Engineer: The target is a DUF1934 domain-containing protein from Eubacteriales.

Target sequence: MGRKILLRIRGSRLDRDGKSNTMELITEGHLSEKDGIYYIEYEESRISGMEGVKNLISVREDKVSMQRSGSRPDRFLFEQGKKYMSSYQTSCGALQMGIYPIEVTHEMGENQGQVDLKYQLDIGGRHTGTGELELFYS

Starting nanobody, numbered sequentially along the chain: QLQLVESGGGLVQAGGSLRLSCTASGSALRMGWFRQGPGKEREFVASIDWSSGSTYYVDSVKGRFTISRDNAKNTLYLQMNSLKSEDTAVYYCAARQDPIIPLYDHWGKGTRVTVSS

Folding the sequences together gives this model.
Amino acid sequence: MGRKILLRIRGSRLDRDGKSNTMELITEGHLSEKDGIYYIEYEESRISGMEGVKNLISVREDKVSMQRSGSRPDRFLFEQGKKYMSSYQTSCGALQMGIYPIEVTHEMGENQGQVDLKYQLDIGGRHTGTGELELFYS
Amino acid sequence: QLQLVESGGGLVQAGGSLRLSCTASGSALRMGWFRQGPGKEREFVASIDWSSGSTYYVDSVKGRFTISRDNAKNTLYLQMNSLKSEDTAVYYCAARQDPIIPLYDHWGKGTRVTVSS
Repeated sequence: MGRKILLRIRGSRLDRDGKSNTMELITEGHLSEKDGIYYIEYEESRISGMEGVKNLISVREDKVSMQRSGSRPDRFLFEQGKKYMSSYQTSCGALQMGIYPIEVTHEMGENQGQVDLKYQLDIGGRHTGTGELELFYS
Repeated sequence: QLQLVESGGGLVQAGGSLRLSCTASGSALRMGWFRQGPGKEREFVASIDWSSGSTYYVDSVKGRFTISRDNAKNTLYLQMNSLKSEDTAVYYCAARQDPIIPLYDHWGKGTRVTVSS
């Protein structure tokens, strides 16, 4: 239960070979606040070939967490300089994923705000590139 | 670096069937098929969660197309049945490795499907 907001989500990836890909998603979401923690909820669009995955982003002073309902992996934590490991079961065994946050910043306000995440991503112990996610709401 | 190589495209008569394959050189969280018809923008066709096997289809292909995977061969398939002329397009295999950014950031070069009436 939260205030309806307009989200602009900009994502980019830079792979190991220097190839860059970007995307932007504009969607409706919800913003709420409890005990000094801000919560942003939104769904990925199916029209662009994205899953109808529901995202919950929790923003604390020095960390951001992301929980993705109906998907695996389903939880991620971003604290600057602290590695986060995630594993999930597949039909062929467990898959390991490592997230190394480089930058975790945010400016959260009642009427508008911004969350910025920059990270390195490893899959199966192998570096695959960096990602940058910017969320703006109003 | 994840590389995707499609095959199986060709000429087929309306009502016919064709199976596309896409071999991947590495792991992905979700893989899918997109297509681009003459003079049209690229559109989503189908996707599959690589770990769970959960699938999603655009409405225009439901009941006619089946996406599947073979983990041992690291290969994605698209079985296309009851083909129509509007299915004529270049079909692209795509992959998403990042659970955070909703971006298909690895693409094959495509394979051409032509449906004649």

Analyst: All structures and binding outcomes here are computational estimates, and none has been measured.

Engineer: What does D98K/I100T, in the binder's CDR3 loop, do?

Analyst: It is predicted to be strongly damaging, so the starting design remains the reference, the best so far. Binder D98 forms a salt bridge with target R13 and a hydrogen bond to Y119, while binder I100 nestles among hydrophobic target residues, including F76, F78 and I99. The variant cannot be placed reliably. Lysine may repel the arginine and threonine may be too polar for that pocket, but their effects cannot be separated.

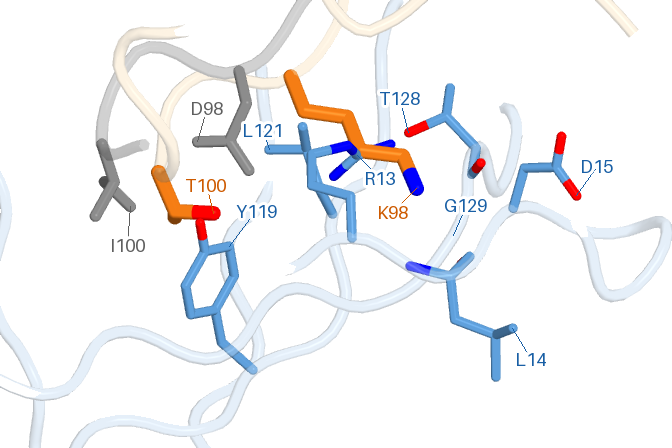
D98K/I100T overlaid on the earlier pose near target R13, Y119 and L121, with old side chains gray, new ones orange and target residues blue. Only one of the repeated predictions is pictured each time, with dashes for its possible hydrogen bonds; the text follows the consensus of the predictions, so the two can differ.

Engineer: What about S27G/D98G, in CDR1 and CDR3?

Analyst: The predicted effect is strongly negative, and the reference stays. Binder position 27 only grazes the target either way. Glycine at 98 gives up the links to target R13, Y119 and L121, which is a plausible cause, although either glycine could also loosen its loop.

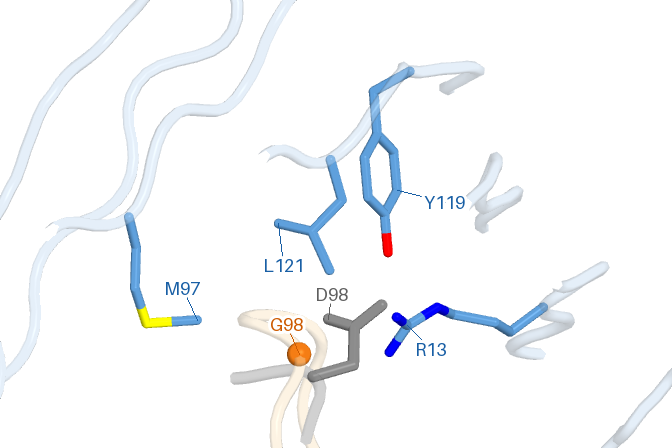
D98G with target R13, M97, Y119 and L121.

Engineer: And Y56A, at the edge of CDR2?

Analyst: It is predicted to be tolerated, with no gain, so it is not kept. The tyrosine brushes target R46 and the alanine brushes target E51, suggesting that the ring contributes little.

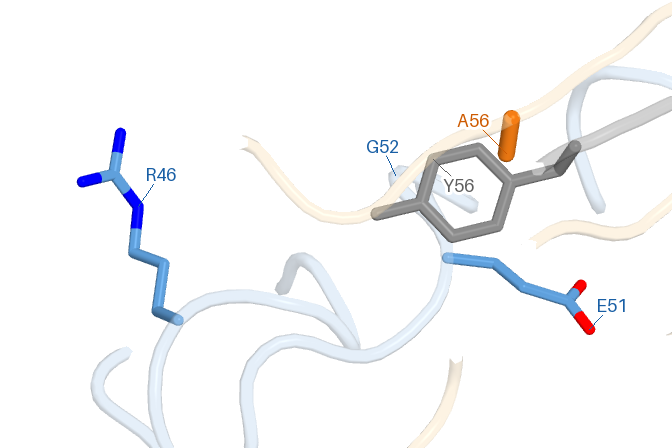
Y56A beside target R46, E51 and G52.

Engineer: How does A28K in CDR1 fare?

Analyst: It is predicted to stabilize the complex and becomes the reference. Alanine has no lasting contact, and lysine only skims target Y88. Elsewhere, binder R30 gains a hydrogen bond to the backbone of target G49, and binder Q97 a backbone hydrogen bond to target Y88, though some packing is lost. The benefit may therefore be indirect.

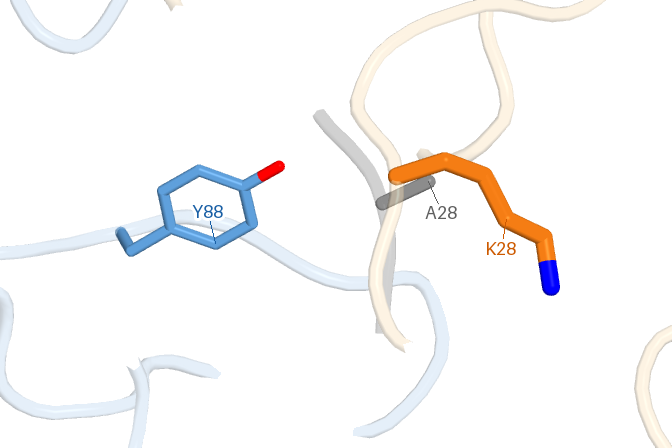
A28K beside target Y88.

Engineer: What happens with P102L in CDR3?

Analyst: This replacement is predicted to destabilize the complex greatly and is dropped. Proline rests against target I9, whereas leucine lies against target E44 and S48, and binder R96 loses its salt bridge to that glutamate. Proline's ring restricts the backbone, so removing it may change how the loop sits.

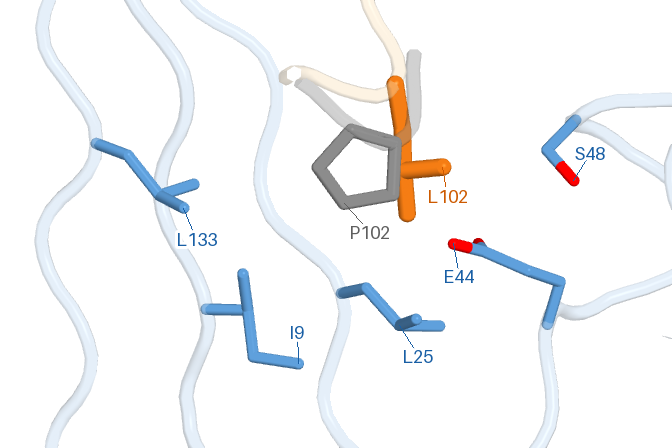
P102L among target I9, E44 and S48.

Engineer: And Y104F, further along that loop?

Analyst: The predicted effect is neutral, so tyrosine stays. Phenylalanine covers the same target stretch, I47, S48 and G49, although a backbone hydrogen bond to target N21 disappears. The hydroxyl appears dispensable.

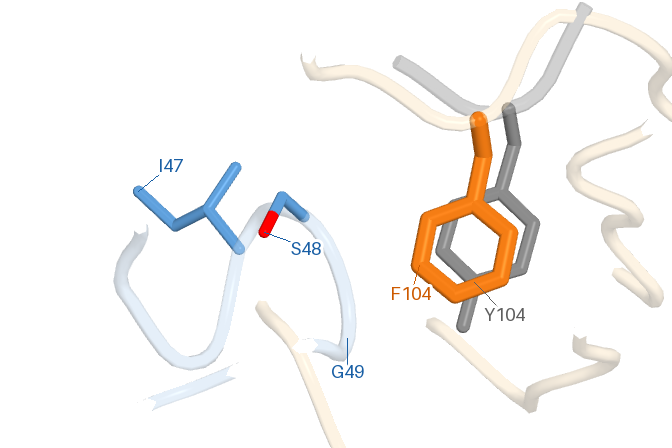
Y104F with target I47, S48 and G49.

Engineer: What does R96Q, near the start of CDR3, do?

Analyst: It is predicted to be tolerated, leaving the reference unchanged. Glutamine keeps contact with target M50 but loses the salt bridge to E44 and the hydrogen bond to the S48 backbone. It also removes a positive charge near target R68, so reduced repulsion may offset those losses.

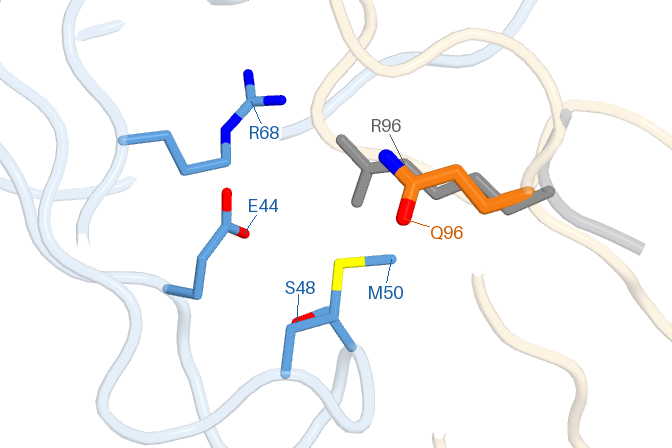
R96Q with target E44, S48, M50 and R68.

Engineer: How about Y104N?

Analyst: It is predicted to be severely damaging and is discarded. No dependable pose emerges, so the new contacts are unknown. Since phenylalanine is tolerated, a likely inference is that target I47, S48 and G49 need a broad surface that small, polar asparagine cannot supply.

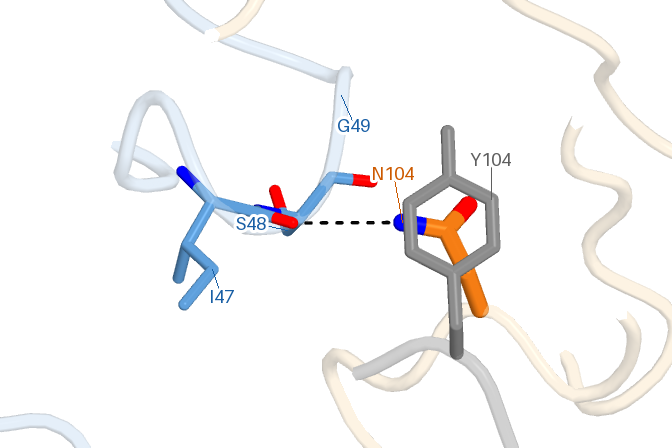
Y104N with target I47, S48 and G49.

Engineer: What comes of combining R96V/P102Y?

Analyst: The pair is predicted to be neutral and is not carried forward. Valine loses the arginine's polar bonds, while tyrosine trades the proline's contact with target I9 for E44, M50, V53, R68 and R72. Binder D49 also gains a salt bridge to target R72. These gains may compensate for the losses, so proline is replaceable at least in this pairing.

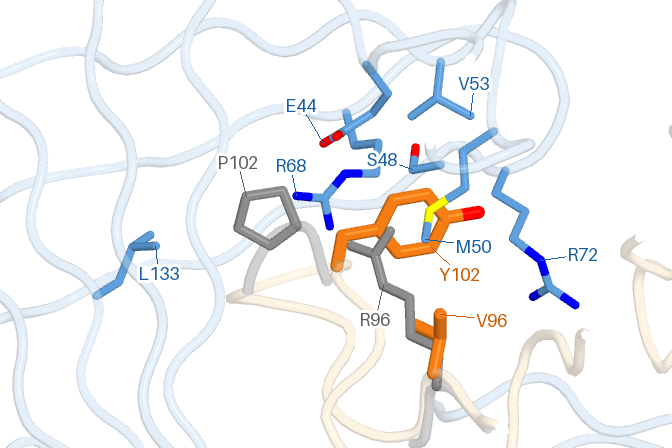
R96V/P102Y among target E44, M50, V53, R68 and R72.

Engineer: And P102D alone?

Analyst: The predicted effect is negative, so proline stays. Aspartate forms a hydrogen bond to target S48 but puts a negative charge beside target E44, whose salt bridge with binder R96 is lost. Repulsion and a freer backbone could both contribute.

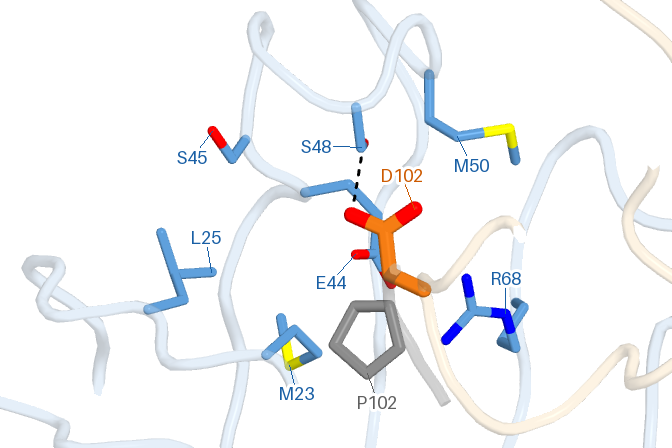
P102D near target E44, S48, M50 and R68.

Engineer: What about Y104D/D105L, at the end of CDR3?

Analyst: This step is predicted to destabilize the complex sharply and is rejected. The ring's packing against target I47, S48 and G49 goes, as do the backbone hydrogen bonds to target N21, and the binder shifts. Both new residues touch only lightly. This fits a need for the ring, but D105L may share the blame.

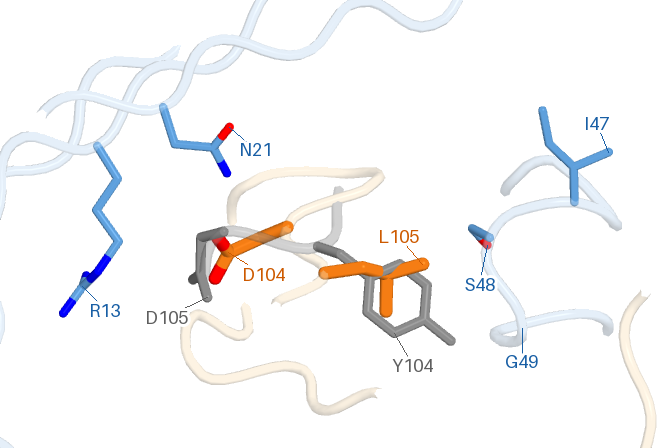
Y104D/D105L with target R13, N21, I47, S48 and G49.

Engineer: How does P102G compare with the reference?

Analyst: It is predicted to be damaging and is not kept. Glycine loses the contact with target I9 and only grazes E44 and R68. It probably adds flexibility without offering the broad packing seen with tyrosine.

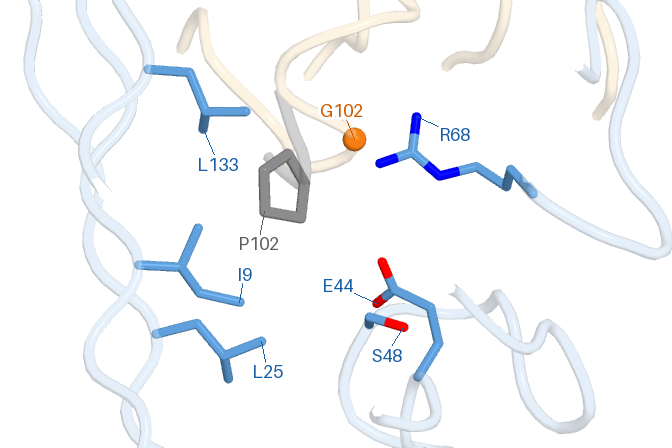
P102G near target I9, E44 and R68.

Engineer: And R96G/L103M, both in CDR3?

Analyst: The predicted effect is negative, and the reference holds. Glycine keeps no stable contact, while methionine reaches target R13, N21, T22 and M23, where leucine meets G11 and M23. Glutamine and valine at binder 96 also lack the salt bridge, so flexibility or the full loss of contact with target M50 is a likelier cause. The methionine's share is unresolved.

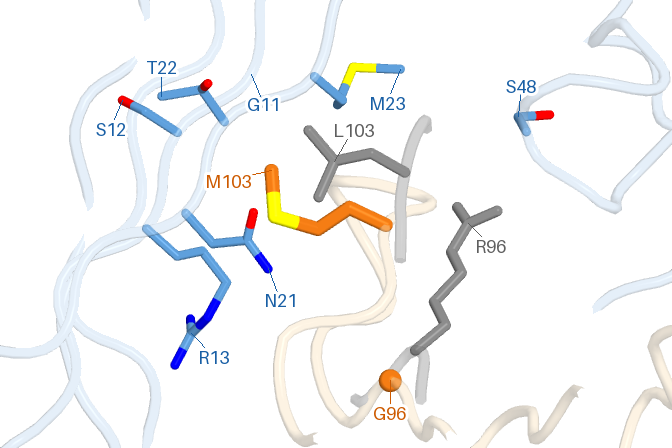
R96G/L103M with target R13, N21, T22, M23 and S48.

Engineer: What does R30I in CDR1 do?

Analyst: It is predicted to be advantageous and joins A28K in the reference. Isoleucine gives up the hydrogen bond to the backbone of target G49 but lies against both G49 and M50, and a hydrophobic side chain plausibly suits that methionine. Target R72 also gains a backbone hydrogen bond from binder L29 and a salt bridge with binder D49.

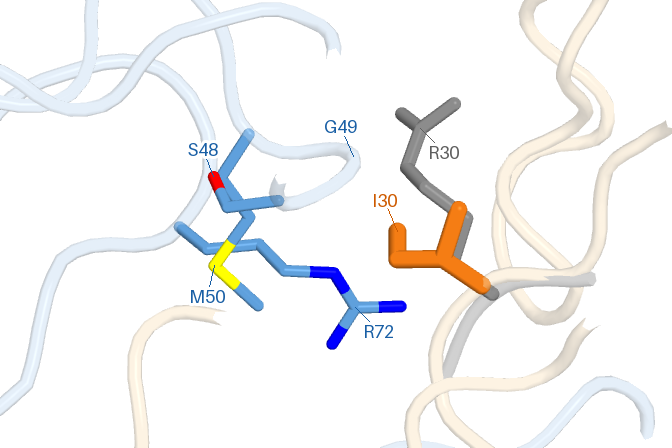
R30I with target S48, G49, M50 and R72.

Engineer: What about P99W, in the middle of CDR3?

Analyst: It is predicted to be strongly damaging, so proline remains. Tryptophan retains the backbone hydrogen bond to target R68 and the contacts with F76 and M97, adding R72, P73 and Y88. However, binder S27 loses target Y88, and binder L29 loses target R72. The bulky ring may be displacing CDR1.

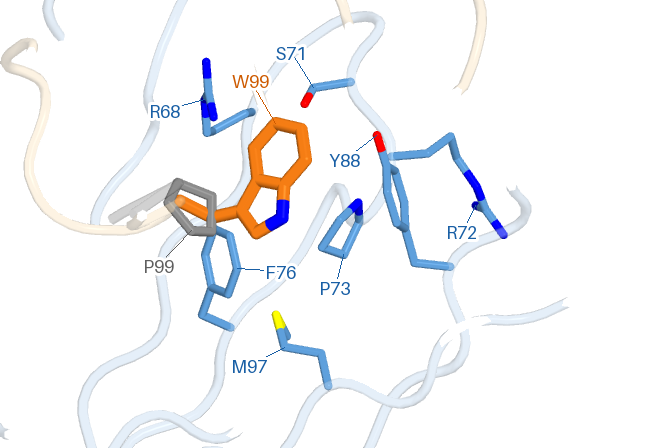
P99W among target R68, R72, F76, Y88 and M97.

Engineer: And S51T in CDR2?

Analyst: It is predicted to be tolerated, without displacing the reference. Serine hydrogen-bonds to the backbone of target T90, while threonine bonds to target R72 and the Q89 backbone and rests on T90. Either small hydroxyl side chain seems to serve.

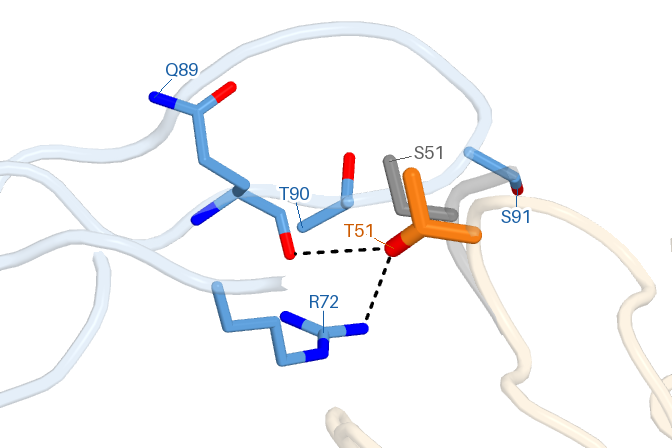
S51T with target R72, Q89, T90 and S91.

Engineer: How does Y56N/L103S fare?

Analyst: The pair is predicted to stabilize the complex, and both enter the reference. Where tyrosine leans on target E51, asparagine hydrogen-bonds to target R46 and E51, its amide able to both accept and donate. Serine keeps the leucine's contact with target M23 but loses E24, and binder I101 gains packing against target S12 and M23. Either replacement could supply the benefit.

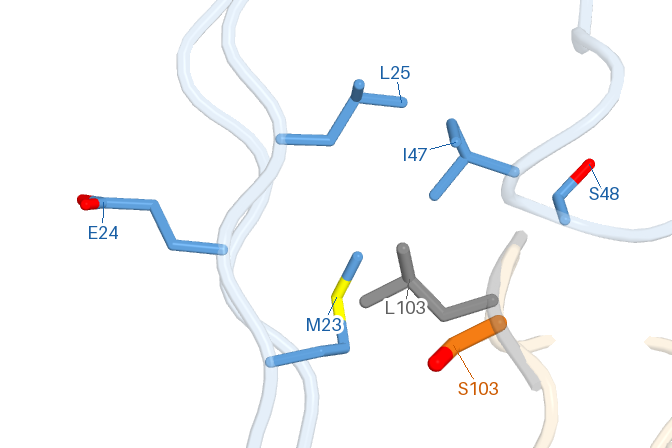
L103S near target M23, E24 and L25.

Engineer: What happens with D49S/D105T, in CDR2 and CDR3?

Analyst: The predicted effect is strongly negative, so neither is kept. Serine loses the salt bridge to target R72, and binder L29 loses its backbone hydrogen bond to the same arginine. Threonine still touches target R13 but loses the backbone hydrogen bond to target N21. Either site could account for the decline.

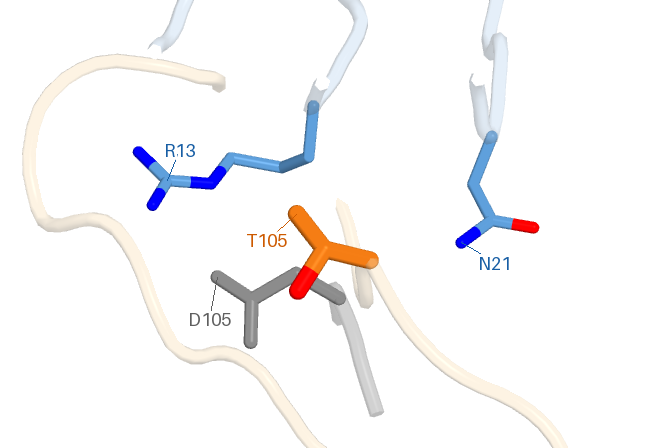
D105T beside target R13 and N21.

Engineer: Which design is best overall?

Analyst: The one carrying A28K/R30I/Y56N/L103S, which is predicted to be far better than the start and has a confidently modelled interface.

Its sequence: QLQLVESGGGLVQAGGSLRLSCTASGSKLIMGWFRQGPGKEREFVASIDWSSGSTNYVDSVKGRFTISRDNAKNTLYLQMNSLKSEDTAVYYCAARQDPIIPSYDHWGKGTRVTVSS

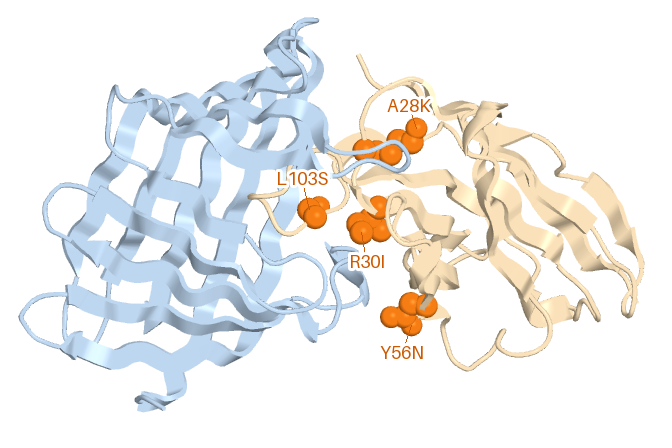
The whole final complex, with the target pale blue, the binder pale orange and side chains that differ from the start as orange spheres.

Engineer: What does this target want from a binder?

Analyst: The predictions favor a CDR3 with a hydrophobic center and polar anchors. Binder P99 and I100 fill the patch around target F76, binder I101 lies against target S12 and M23, and an aromatic ring at binder 104 covers target I47 to G49. Binder D98 and D49 pair with target R13 and R72, respectively, though the evidence for these acids and for I100 comes only from paired replacements.

Outside CDR3, they favor lysine at binder 28 and hydrophobic isoleucine at 30, beside target M50. Asparagine at binder 56, bonding to target R46 and E51, is favored together with serine at binder 103. Binder positions 51 and 96 allow some variation.

They disfavor a bulky ring at binder 99, a small polar residue at 104, and leucine, aspartate or glycine at 102. Every variant that puts glycine into CDR3 is predicted to destabilize the complex.